The binder covers a largely helical surface of an HTH hxlR-type domain-containing protein, along with neighbouring loop and strand residues. Aromatic and aliphatic side chains lie there among acidic groups and several arginines. The binder is an antibody Fv, followed here through a ranked series of variants. Every structure and outcome is computed, and nothing rests on measured binding.

Target sequence: MPDHTVDSCAPHADRVEESHAEIRAAFGAFAGKWKLEILWLLSQRMHRFNELKRAIPGVTQHMLTQQLRELESDGMVRRTVYPEIPPRVEYEITDDTLRLRPVFEAIFVWSRQRQAARVGNDADDAAA

Starting Fv: VH: QITLKESGPTLVKPTQTLTLTCTVSGFSLTDSFVHWIRQPPGKALEWLGVIYSNGYKYYNAAFMSRLTITKDNSKNQVVLTMNNMDPVDTATYYCARLDNRRNILDYWGQGTLVTVSS VL: DIQMTQSPSSLSASVGDRVTITCKASQDIAYMLAWYQQKPGKAPKLLIYDASTRATGVPDRFSGSGYGTDFTFTISSLQPEDIATYFCQQTFLTTRTFGQGTKLEIK

Modelled complex:
Amino acid sequence: MPDHTVDSCAPHADRVEESHAEIRAAFGAFAGKWKLEILWLLSQRMHRFNELKRAIPGVTQHMLTQQLRELESDGMVRRTVYPEIPPRVEYEITDDTLRLRPVFEAIFVWSRQRQAARVGNDADDAAA
Amino acid sequence: QITLKESGPTLVKPTQTLTLTCTVSGFSLTDSFVHWIRQPPGKALEWLGVIYSNGYKYYNAAFMSRLTITKDNSKNQVVLTMNNMDPVDTATYYCARLDNRRNILDYWGQGTLVTVSS
Amino acid sequence: DIQMTQSPSSLSASVGDRVTITCKASQDIAYMLAWYQQKPGKAPKLLIYDASTRATGVPDRFSGSGYGTDFTFTISSLQPEDIATYFCQQTFLTTRTFGQGTKLEIK
Repeated sequence: MPDHTVDSCAPHADRVEESHAEIRAAFGAFAGKWKLEILWLLSQRMHRFNELKRAIPGVTQHMLTQQLRELESDGMVRRTVYPEIPPRVEYEITDDTLRLRPVFEAIFVWSRQRQAARVGNDADDAAA
Repeated sequence: QITLKESGPTLVKPTQTLTLTCTVSGFSLTDSFVHWIRQPPGKALEWLGVIYSNGYKYYNAAFMSRLTITKDNSKNQVVLTMNNMDPVDTATYYCARLDNRRNILDYWGQGTLVTVSS
Repeated sequence: DIQMTQSPSSLSASVGDRVTITCKASQDIAYMLAWYQQKPGKAPKLLIYDASTRATGVPDRFSGSGYGTDFTFTISSLQPEDIATYFCQQTFLTTRTFGQGTKLEIK
């Protein structure tokens, strides 16, 4: 049985630090500059590289390549190369990561609502 | 050839538990997600829930207190269980396969009508 | 949940007519919308996904368009075999929701 099931005053700092590390690791999977956008798009369906690039305004080819590489390394995205001329490359979210789609949904909805409120406030400020 | 077929009772009394079986062929339940959807007579389709290829389940919040979806990969069966049936639950019940690559329900069973009445 | 509202609820048109059905989402769903055809006593058949992409084997006369909250489904030249109920479905949330349907009849 885990020793941490017996609570005492001395372990509080260690449990807080472990909790912070666990939270950081969980969010680290999404924390890269384009990762949430990539995972959201791939949670919908398979994409090729240029489809992702077109769907994410402002992303450079270098950044997209780097972010996809990190997501693949983290087991969140699968890259498949088909032997054609030129080779066809497809990206897919992994089945285990697709379990997080409700989390991505909540974040995306929250972010969209937050952005709409900021635009309204900026427009009101500009008009004043 | 990909097929899904719903089977189970067509008449259930109020308060009873409904159990429906979706038998699949032409694909593996370890590779695909299966959704349950129902359609009350003359009304819109209602999404009930999904079971993932790895067994993870996600339910419509409106039904989650009385809904269970399970599967047996070796028998090619997905099972819907809905407790405490009421006449408003009268509907045609469908199972459908999700194509994860396109996010589409590409194959549907023929559906089975379940009537809930005394 | 996202509410999907279709218009009209029914319509009657002649063979060869252009038919248009609209679907409005209660919130922004980007392009994540599908259109289905359902004939009496049958399961739904997917026609359009991602707002405008035809499913495999679907005739060219069926098309879709839209982004955000307002979506349109079009049959460019109605055929006798197109008698059915048509409905939209949002695929933006895991909990899918469907439009109430549009019953299409000839003449």

The prefixes H: and L: mark the binder's heavy and light chains, and residues without a prefix belong to the target. Numbering is sequential along each chain and follows no antibody scheme. Each variant is made from, and compared with, the best design so far, called the incumbent.

## Variant 1: CDR-L1

L:Asp28→Gln neutralizes a residue that lies against Arg112, forming a salt bridge and a backbone hydrogen bond with it. The variant underperforms in silico, and the starting design remains the incumbent. No reliable pose emerges, so the loss of charge pairing is a plausible explanation only.

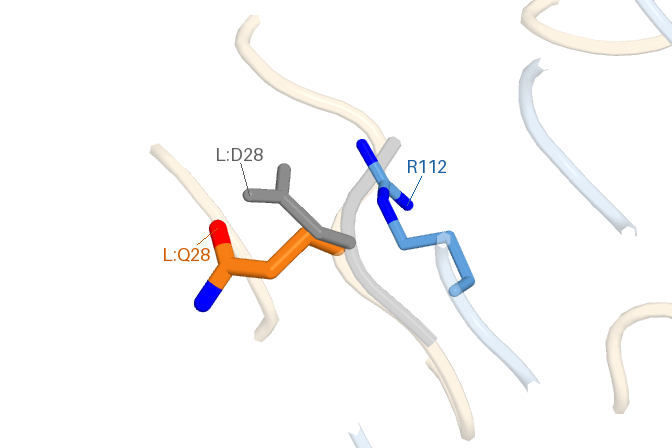
L:Asp28→Gln beside Arg112, with the old side chain in gray, the new one in orange and the target in blue. Here and below, any dashes link polar atoms that lie close in one sampled model; some don't hold up in repeat predictions, and the text doesn't count them.

## Variant 2: CDR-H3 and CDR-L3

H:Asn103→Asp/L:Phe92→Val/L:Leu93→Lys alters both chains. H:Asn103 rests on Gln44 and L:Leu93 on Glu105, while L:Phe92 meets Trp40 and Phe108 and hydrogen-bonds to Arg101 through its backbone. The modelled interface deteriorates sharply, and the set is dropped. The new contacts are uncertain. A lost aromatic ring or the added charges could be responsible, but their effects cannot be separated.

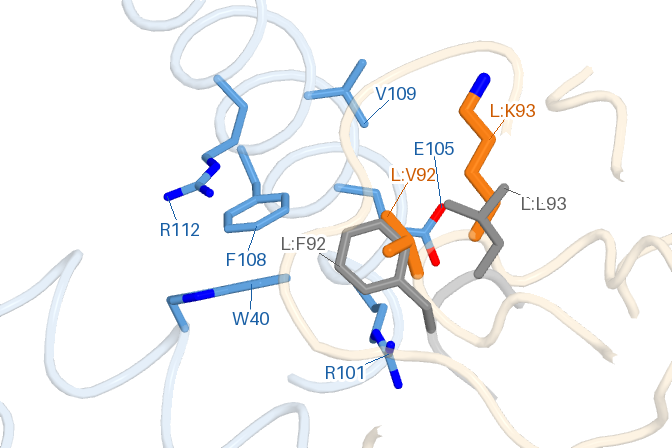
L:Phe92→Val/L:Leu93→Lys near Trp40, Arg101, Glu105 and Phe108.

## Variant 3: CDR-L3

L:Arg96→Ile removes a positive charge that sits close to the target's Arg101. The variant is predicted to bind more weakly, so arginine stays. Relieving repulsion would ordinarily help, and with no dependable pose, the contacts do not explain this result.

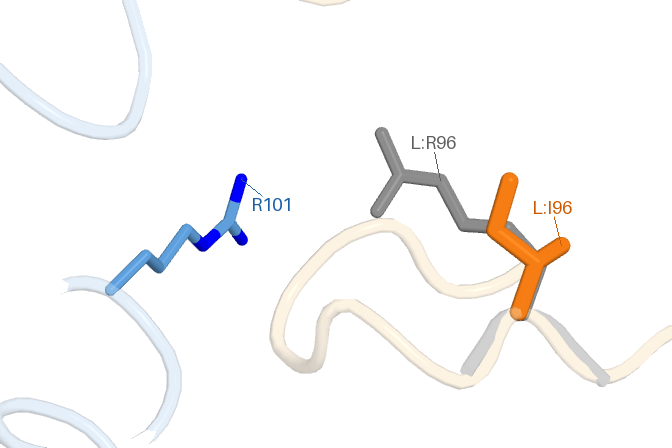
L:Arg96→Ile near Arg101, with the variant superimposed on the earlier design's pose.

## Variant 4: CDR-L3

L:Leu93→Phe puts an aromatic ring in place of the leucine resting on Glu105. It outperforms the starting design in silico and becomes the incumbent. Phenylalanine keeps the Glu105 contact and also reaches Val109, one helical turn along. The larger side chain probably buries more of this helix's nonpolar surface.

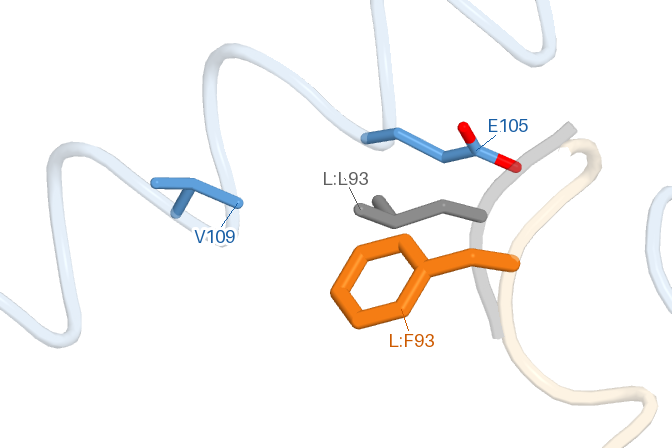
L:Leu93→Phe with Glu105 and Val109.

## Variant 5: CDR-H2

H:Asn54→Tyr enlarges a residue that only grazes Asp95, Asp96 and Arg99. Predicted affinity is essentially unchanged, and the incumbent stands. The tyrosine lies against Arg99, while H:Tyr56 gains contact with Pro102 and L:Tyr31 with His47. However, H:Phe33 loses its packing against Asp95 and Leu98, and H:Tyr52 against Leu98, so gains and losses may cancel.

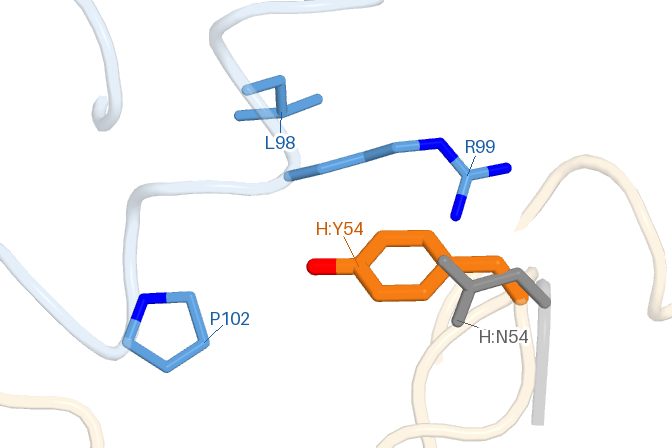
H:Asn54→Tyr near Leu98, Arg99 and Pro102, with the old binder superimposed on the new pose.

## Variant 6: CDR-H1

H:Phe33→Asn exchanges the ring covering Asp95 and Leu98 for a small amide. The substitution is expected to reduce affinity and is not kept. Asparagine scarcely reaches Leu98, and H:Tyr52 loses its packing against Arg99. The ring likely supplies nonpolar coverage that a short polar group cannot.

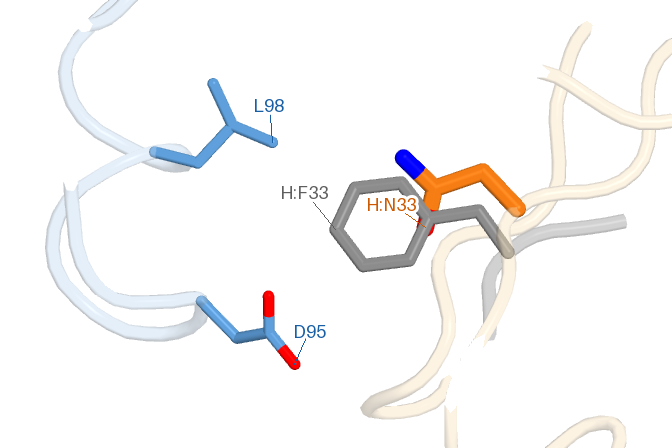
H:Phe33→Asn with Asp95 and Leu98.

## Variant 7: CDR-L3

L:Thr95→Glu adds a negative charge at a position with no persistent target contact. The modelled interface deteriorates, and threonine is retained. Glutamate finds no steady partner either. Elsewhere, L:Phe93 gains contact with Phe108 and H:Phe33 loses contact with Asp95. These shifts offer no clear explanation, and the effect may be indirect.

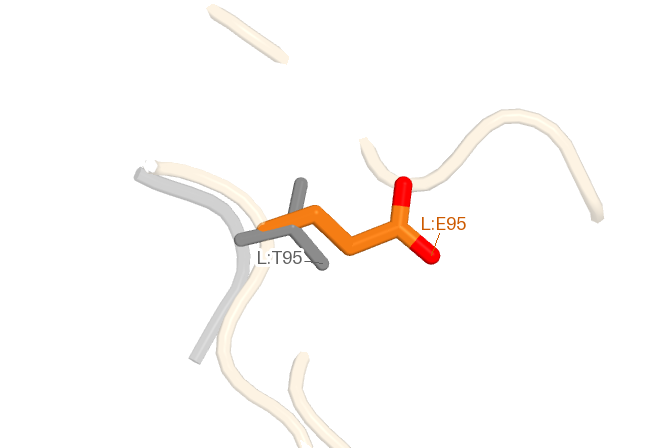
L:Thr95→Glu, with no target residue near enough to be shown.

## Variant 8: CDR-H2 and CDR-L3

H:Tyr52→Asn/H:Ser53→Val/L:Thr94→Tyr replaces three hydroxyl-bearing residues. H:Tyr52 lies on Leu98 and Arg99, H:Ser53 hydrogen-bonds to Asp95, and L:Thr94 bonds to Glu105 through both backbone and side chain. Predicted binding is much weaker, and the incumbent is unchanged. The variant cannot be placed with confidence. Small hydroxyl groups suit carboxylate partners, so their loss may matter alongside that of the ring, but no single substitution can be blamed.

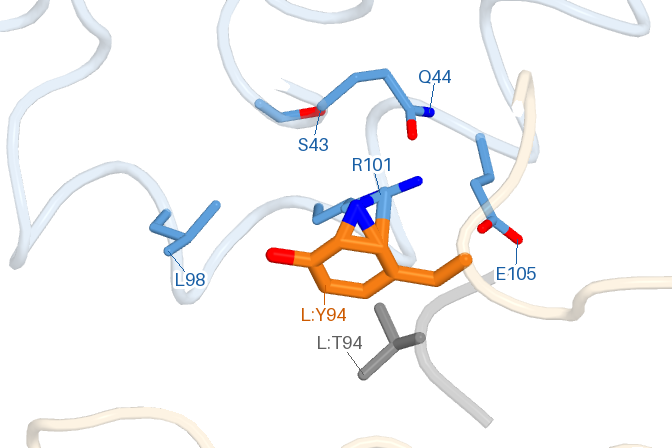
L:Thr94→Tyr among Ser43, Gln44, Leu98, Arg101 and Glu105.

## Variant 9: CDR-H3

H:Asn100→Arg lengthens a side chain that only brushes Arg45, Met46, Asp95 and Leu98. The substitution is expected to enhance affinity and is carried forward. Arginine forms a salt bridge with Asp95, hydrogen-bonds to the Ile93 backbone and lies against Leu98. This combination of reach, charge and hydrogen bonding apparently outweighs its proximity to the like-charged Arg78.

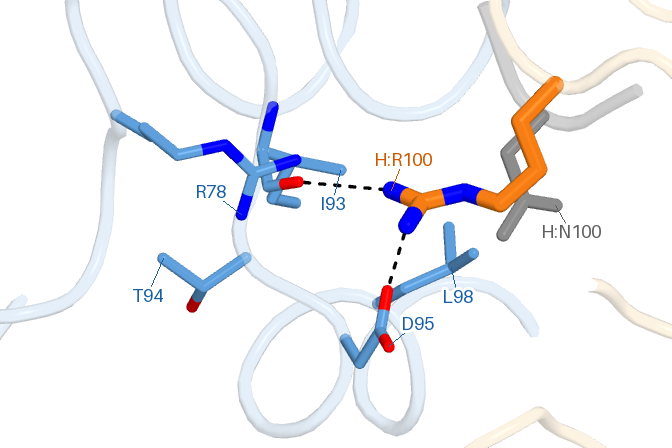
H:Asn100→Arg with Arg78, Ile93, Thr94, Asp95 and Leu98.

## Variant 10: CDR-L2

L:Asp50→Tyr replaces the salt-bridge partner of Arg45. In silico the variant is about level with the incumbent, which stays. Tyrosine rests against Arg45, and L:Phe93 gains contact with Phe108. Meanwhile, H:Arg101 loses a hydrogen bond to Tyr82, and L:Met32 its packing against Gln44. The new packing may roughly compensate for the lost interactions.

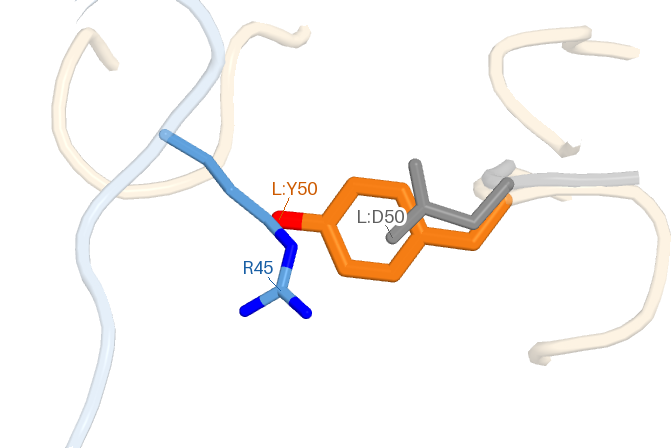
L:Asp50→Tyr beside Arg45.

## Variant 11: CDR-H3

H:Arg100→Gly removes the side chain that engages Ile93, Asp95 and Leu98. This variant underperforms by a wide margin in silico and is set aside. Glycine makes only glancing contact with Arg45, and the bond from H:Arg101 to Tyr82 disappears. The missing arginine interactions are the likely cause, perhaps compounded by a more flexible loop.

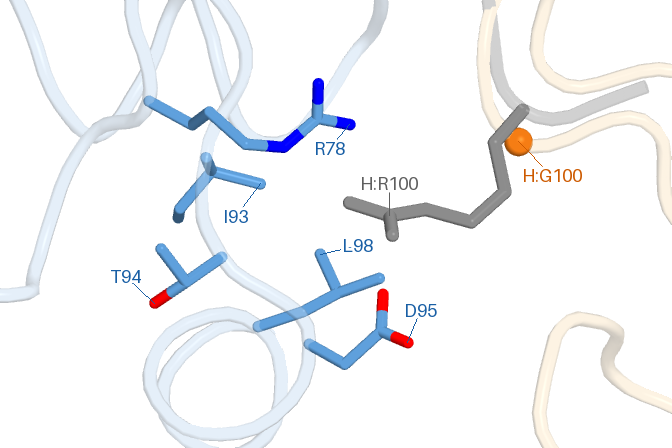
H:Arg100→Gly with Arg78, Ile93, Thr94, Asp95 and Leu98.

## Variant 12: CDR-H3

H:Arg100→Trp trades the same arginine, with its bonds to Asp95 and the Ile93 backbone, for a bulky neutral ring system. The modelled interface deteriorates greatly, so arginine remains. Tryptophan merely skims Gln44, Arg45, Met46 and Glu92, and H:Arg101 loses its backbone pairing with Met46. Bulk alone seems unable to replace a slender, flexible cation here.

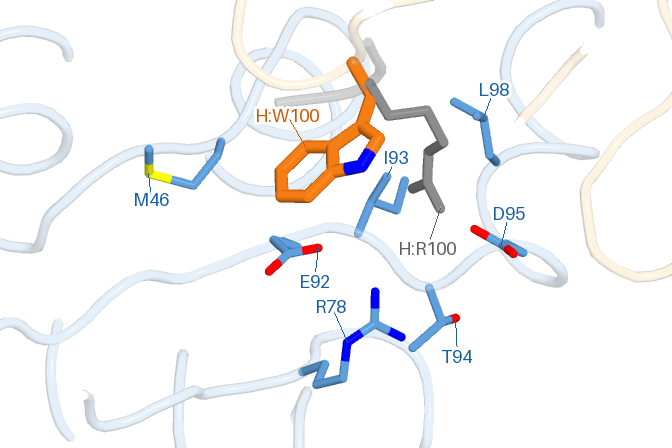
H:Arg100→Trp near Met46, Glu92, Ile93, Asp95 and Leu98.

## Variant 13: CDR-H2, CDR-H3 and CDR-L3

H:Ser53→Gly/H:Arg100→Asn/L:Phe92→Leu shortens the serine and arginine that bond to Asp95 and removes the ring lying against Trp40 and Phe108. The variant is predicted to bind more weakly and is not adopted. Glycine has no lasting contact, and asparagine only brushes Gln44 and Arg45, although H:Arg101 gains packing against Glu92. Leucine keeps Trp40 and the backbone bond to Arg101 but loses Phe108. Variant 9 suggests that giving up H:Arg100 contributes, while the share of the other substitutions is unknown.

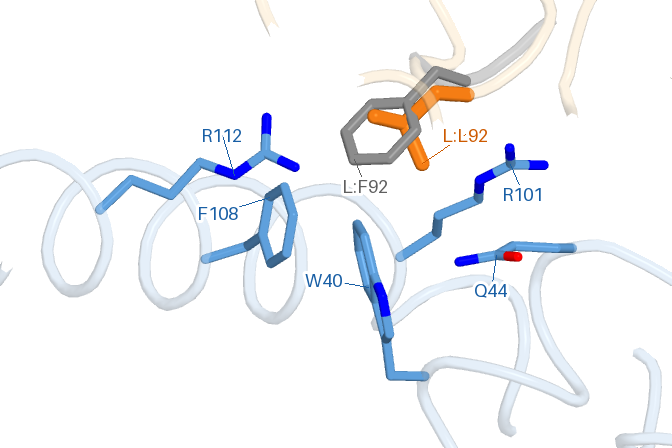
L:Phe92→Leu among Trp40, Gln44, Arg101, Phe108 and Arg112.

## Variant 14: CDR-H3 and CDR-L1

H:Arg101→Lys/L:Ala30→Phe/L:Met32→Tyr swaps one cation for another and adds two rings. H:Arg101 pairs backbone to backbone with Met46, hydrogen-bonds to Tyr82 and forms a salt bridge with Glu90, close to the like-charged Arg88. L:Ala30 has no steady contact, and L:Met32 rests on Gln44. The modelled interface improves, and all three substitutions enter the incumbent.

Lysine preserves the favorable interactions, packs against Met46 and Glu92, and no longer sits close to Arg88. L:Phe30 lightly touches Phe108 and Arg112, and L:Tyr32 stays on Gln44. In addition, the L:Thr91 backbone bonds to Gln44 and L:Phe93 reaches Phe108. Reduced repulsion and closer packing may both help, but no substitution can be credited alone.

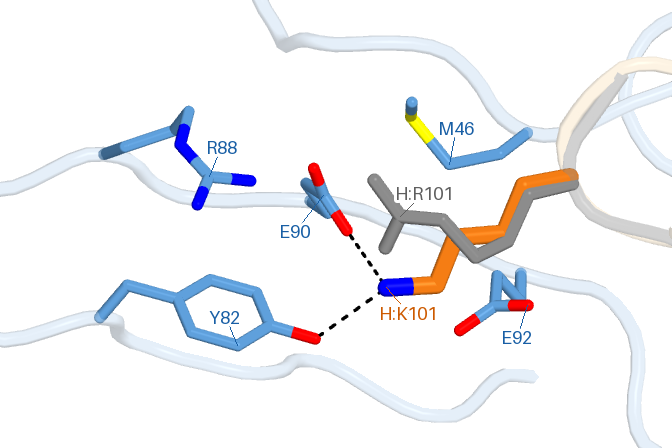
H:Arg101→Lys with Met46, Tyr82, Arg88, Glu90 and Glu92.

## Variant 15: CDR-H2

H:Asn54→Asp places a charge on the residue that grazes Asp95, Asp96 and Arg99. Computed affinity hardly moves, and asparagine is kept. Aspartate forms a salt bridge with Arg99, while Gln44 switches its backbone partner from L:Thr91 to L:Phe92. The cost of desolvation, or the nearby target aspartates, may offset the new ion pair.

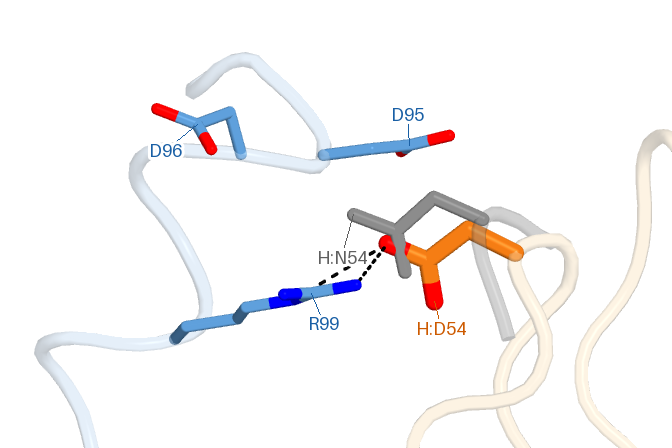
H:Asn54→Asp with Asp95, Asp96 and Arg99.

## Variant 16: CDR-L1

L:Tyr32→Asp replaces the ring resting on Gln44 with a short acidic group. The variant is predicted to bind about as tightly as the incumbent and does not displace it. Aspartate hydrogen-bonds to Gln44 and forms a salt bridge with Arg45, while L:Phe30 settles against Phe108 and L:Tyr31 against Arg45. Polar bonding and aromatic packing appear to be comparable options here.

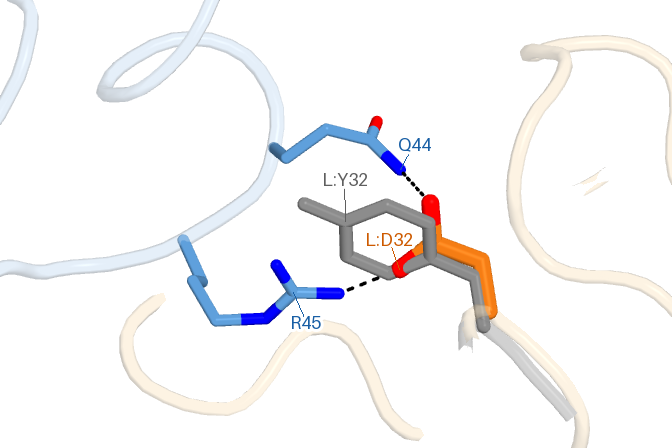
L:Tyr32→Asp with Gln44 and Arg45.

## Variant 17: CDR-H2

H:Tyr52→Lys puts a flexible cation where a ring lies across Leu98 and Arg99. The substitution is expected to reduce affinity severely, and tyrosine stays. Lysine hardly reaches Leu98. H:Arg100 loses its bond to Ile93, H:Lys101 loses its packing against Glu92, and Gln44 switches from L:Thr91 to L:Phe92, which also meets Arg112. Lost aromatic packing and a positive charge near Arg99 probably unsettle the heavy chain's fit.

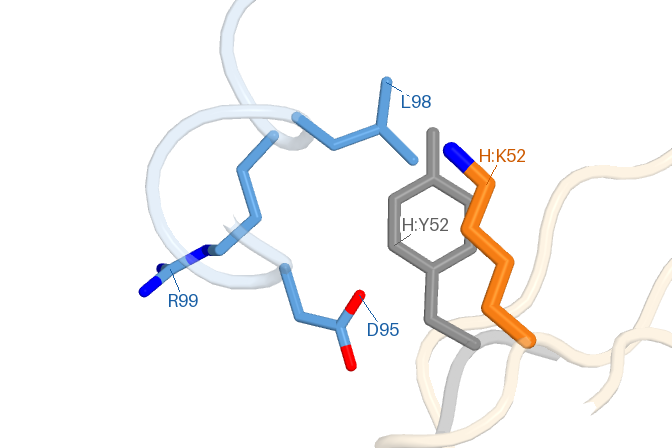
H:Tyr52→Lys with Asp95, Leu98 and Arg99.

## The resulting design

Variant 14 is the best design overall and far outperforms the start in silico. It carries H:Asn100→Arg/H:Arg101→Lys/L:Ala30→Phe/L:Met32→Tyr/L:Leu93→Phe, and its interface is predicted with confidence.

Final Fv: VH: QITLKESGPTLVKPTQTLTLTCTVSGFSLTDSFVHWIRQPPGKALEWLGVIYSNGYKYYNAAFMSRLTITKDNSKNQVVLTMNNMDPVDTATYYCARLDRKRNILDYWGQGTLVTVSS VL: DIQMTQSPSSLSASVGDRVTITCKASQDIFYYLAWYQQKPGKAPKLLIYDASTRATGVPDRFSGSGYGTDFTFTISSLQPEDIATYFCQQTFFTTRTFGQGTKLEIK

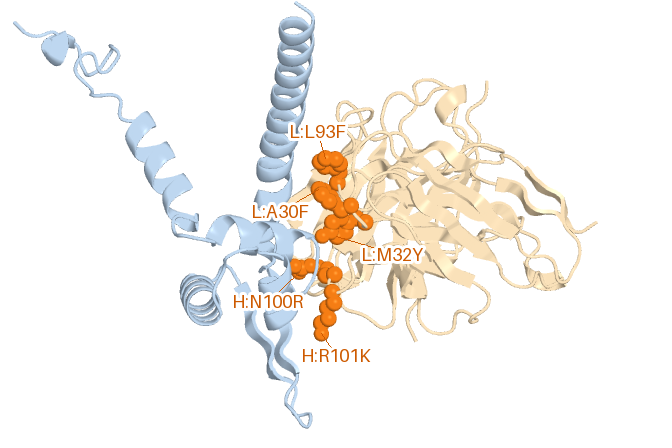
The whole final complex, with the target in pale blue, the binder in pale orange and side chains that differ from the start as orange spheres.

## What the predictions favor

On the heavy chain, the predictions favor aromatic cover over Asp95, Leu98 and Arg99, supplied by H:Phe33 and H:Tyr52. Beside them, H:Arg100 reaches both Asp95 and the Ile93 backbone, which asparagine, glycine and tryptophan fail to do. H:Lys101 joins a backbone bond to Met46 with a salt bridge to Glu90, although its advantage over arginine is never isolated.

On the light chain, they favor phenylalanine over leucine at L:93, against Glu105 and Val109, and aspartate over glutamine at L:28, near Arg112. The best design also retains the L:Phe92 ring against Trp40 and Phe108, and the small hydroxyl groups of L:Thr94 and H:Ser53 facing carboxylates. Evidence for these three comes only from their contacts and from combined substitutions.

H:54, L:32 and L:50 accept either aromatic or acidic side chains with little predicted change, so a new salt bridge need not bring a gain. The predictions argue against replacing the heavy chain's rings over Leu98 with small polar or cationic groups. They also disfavor glutamate at L:95 and isoleucine at L:96, where the original residues matter even though they show no favorable contact with the target.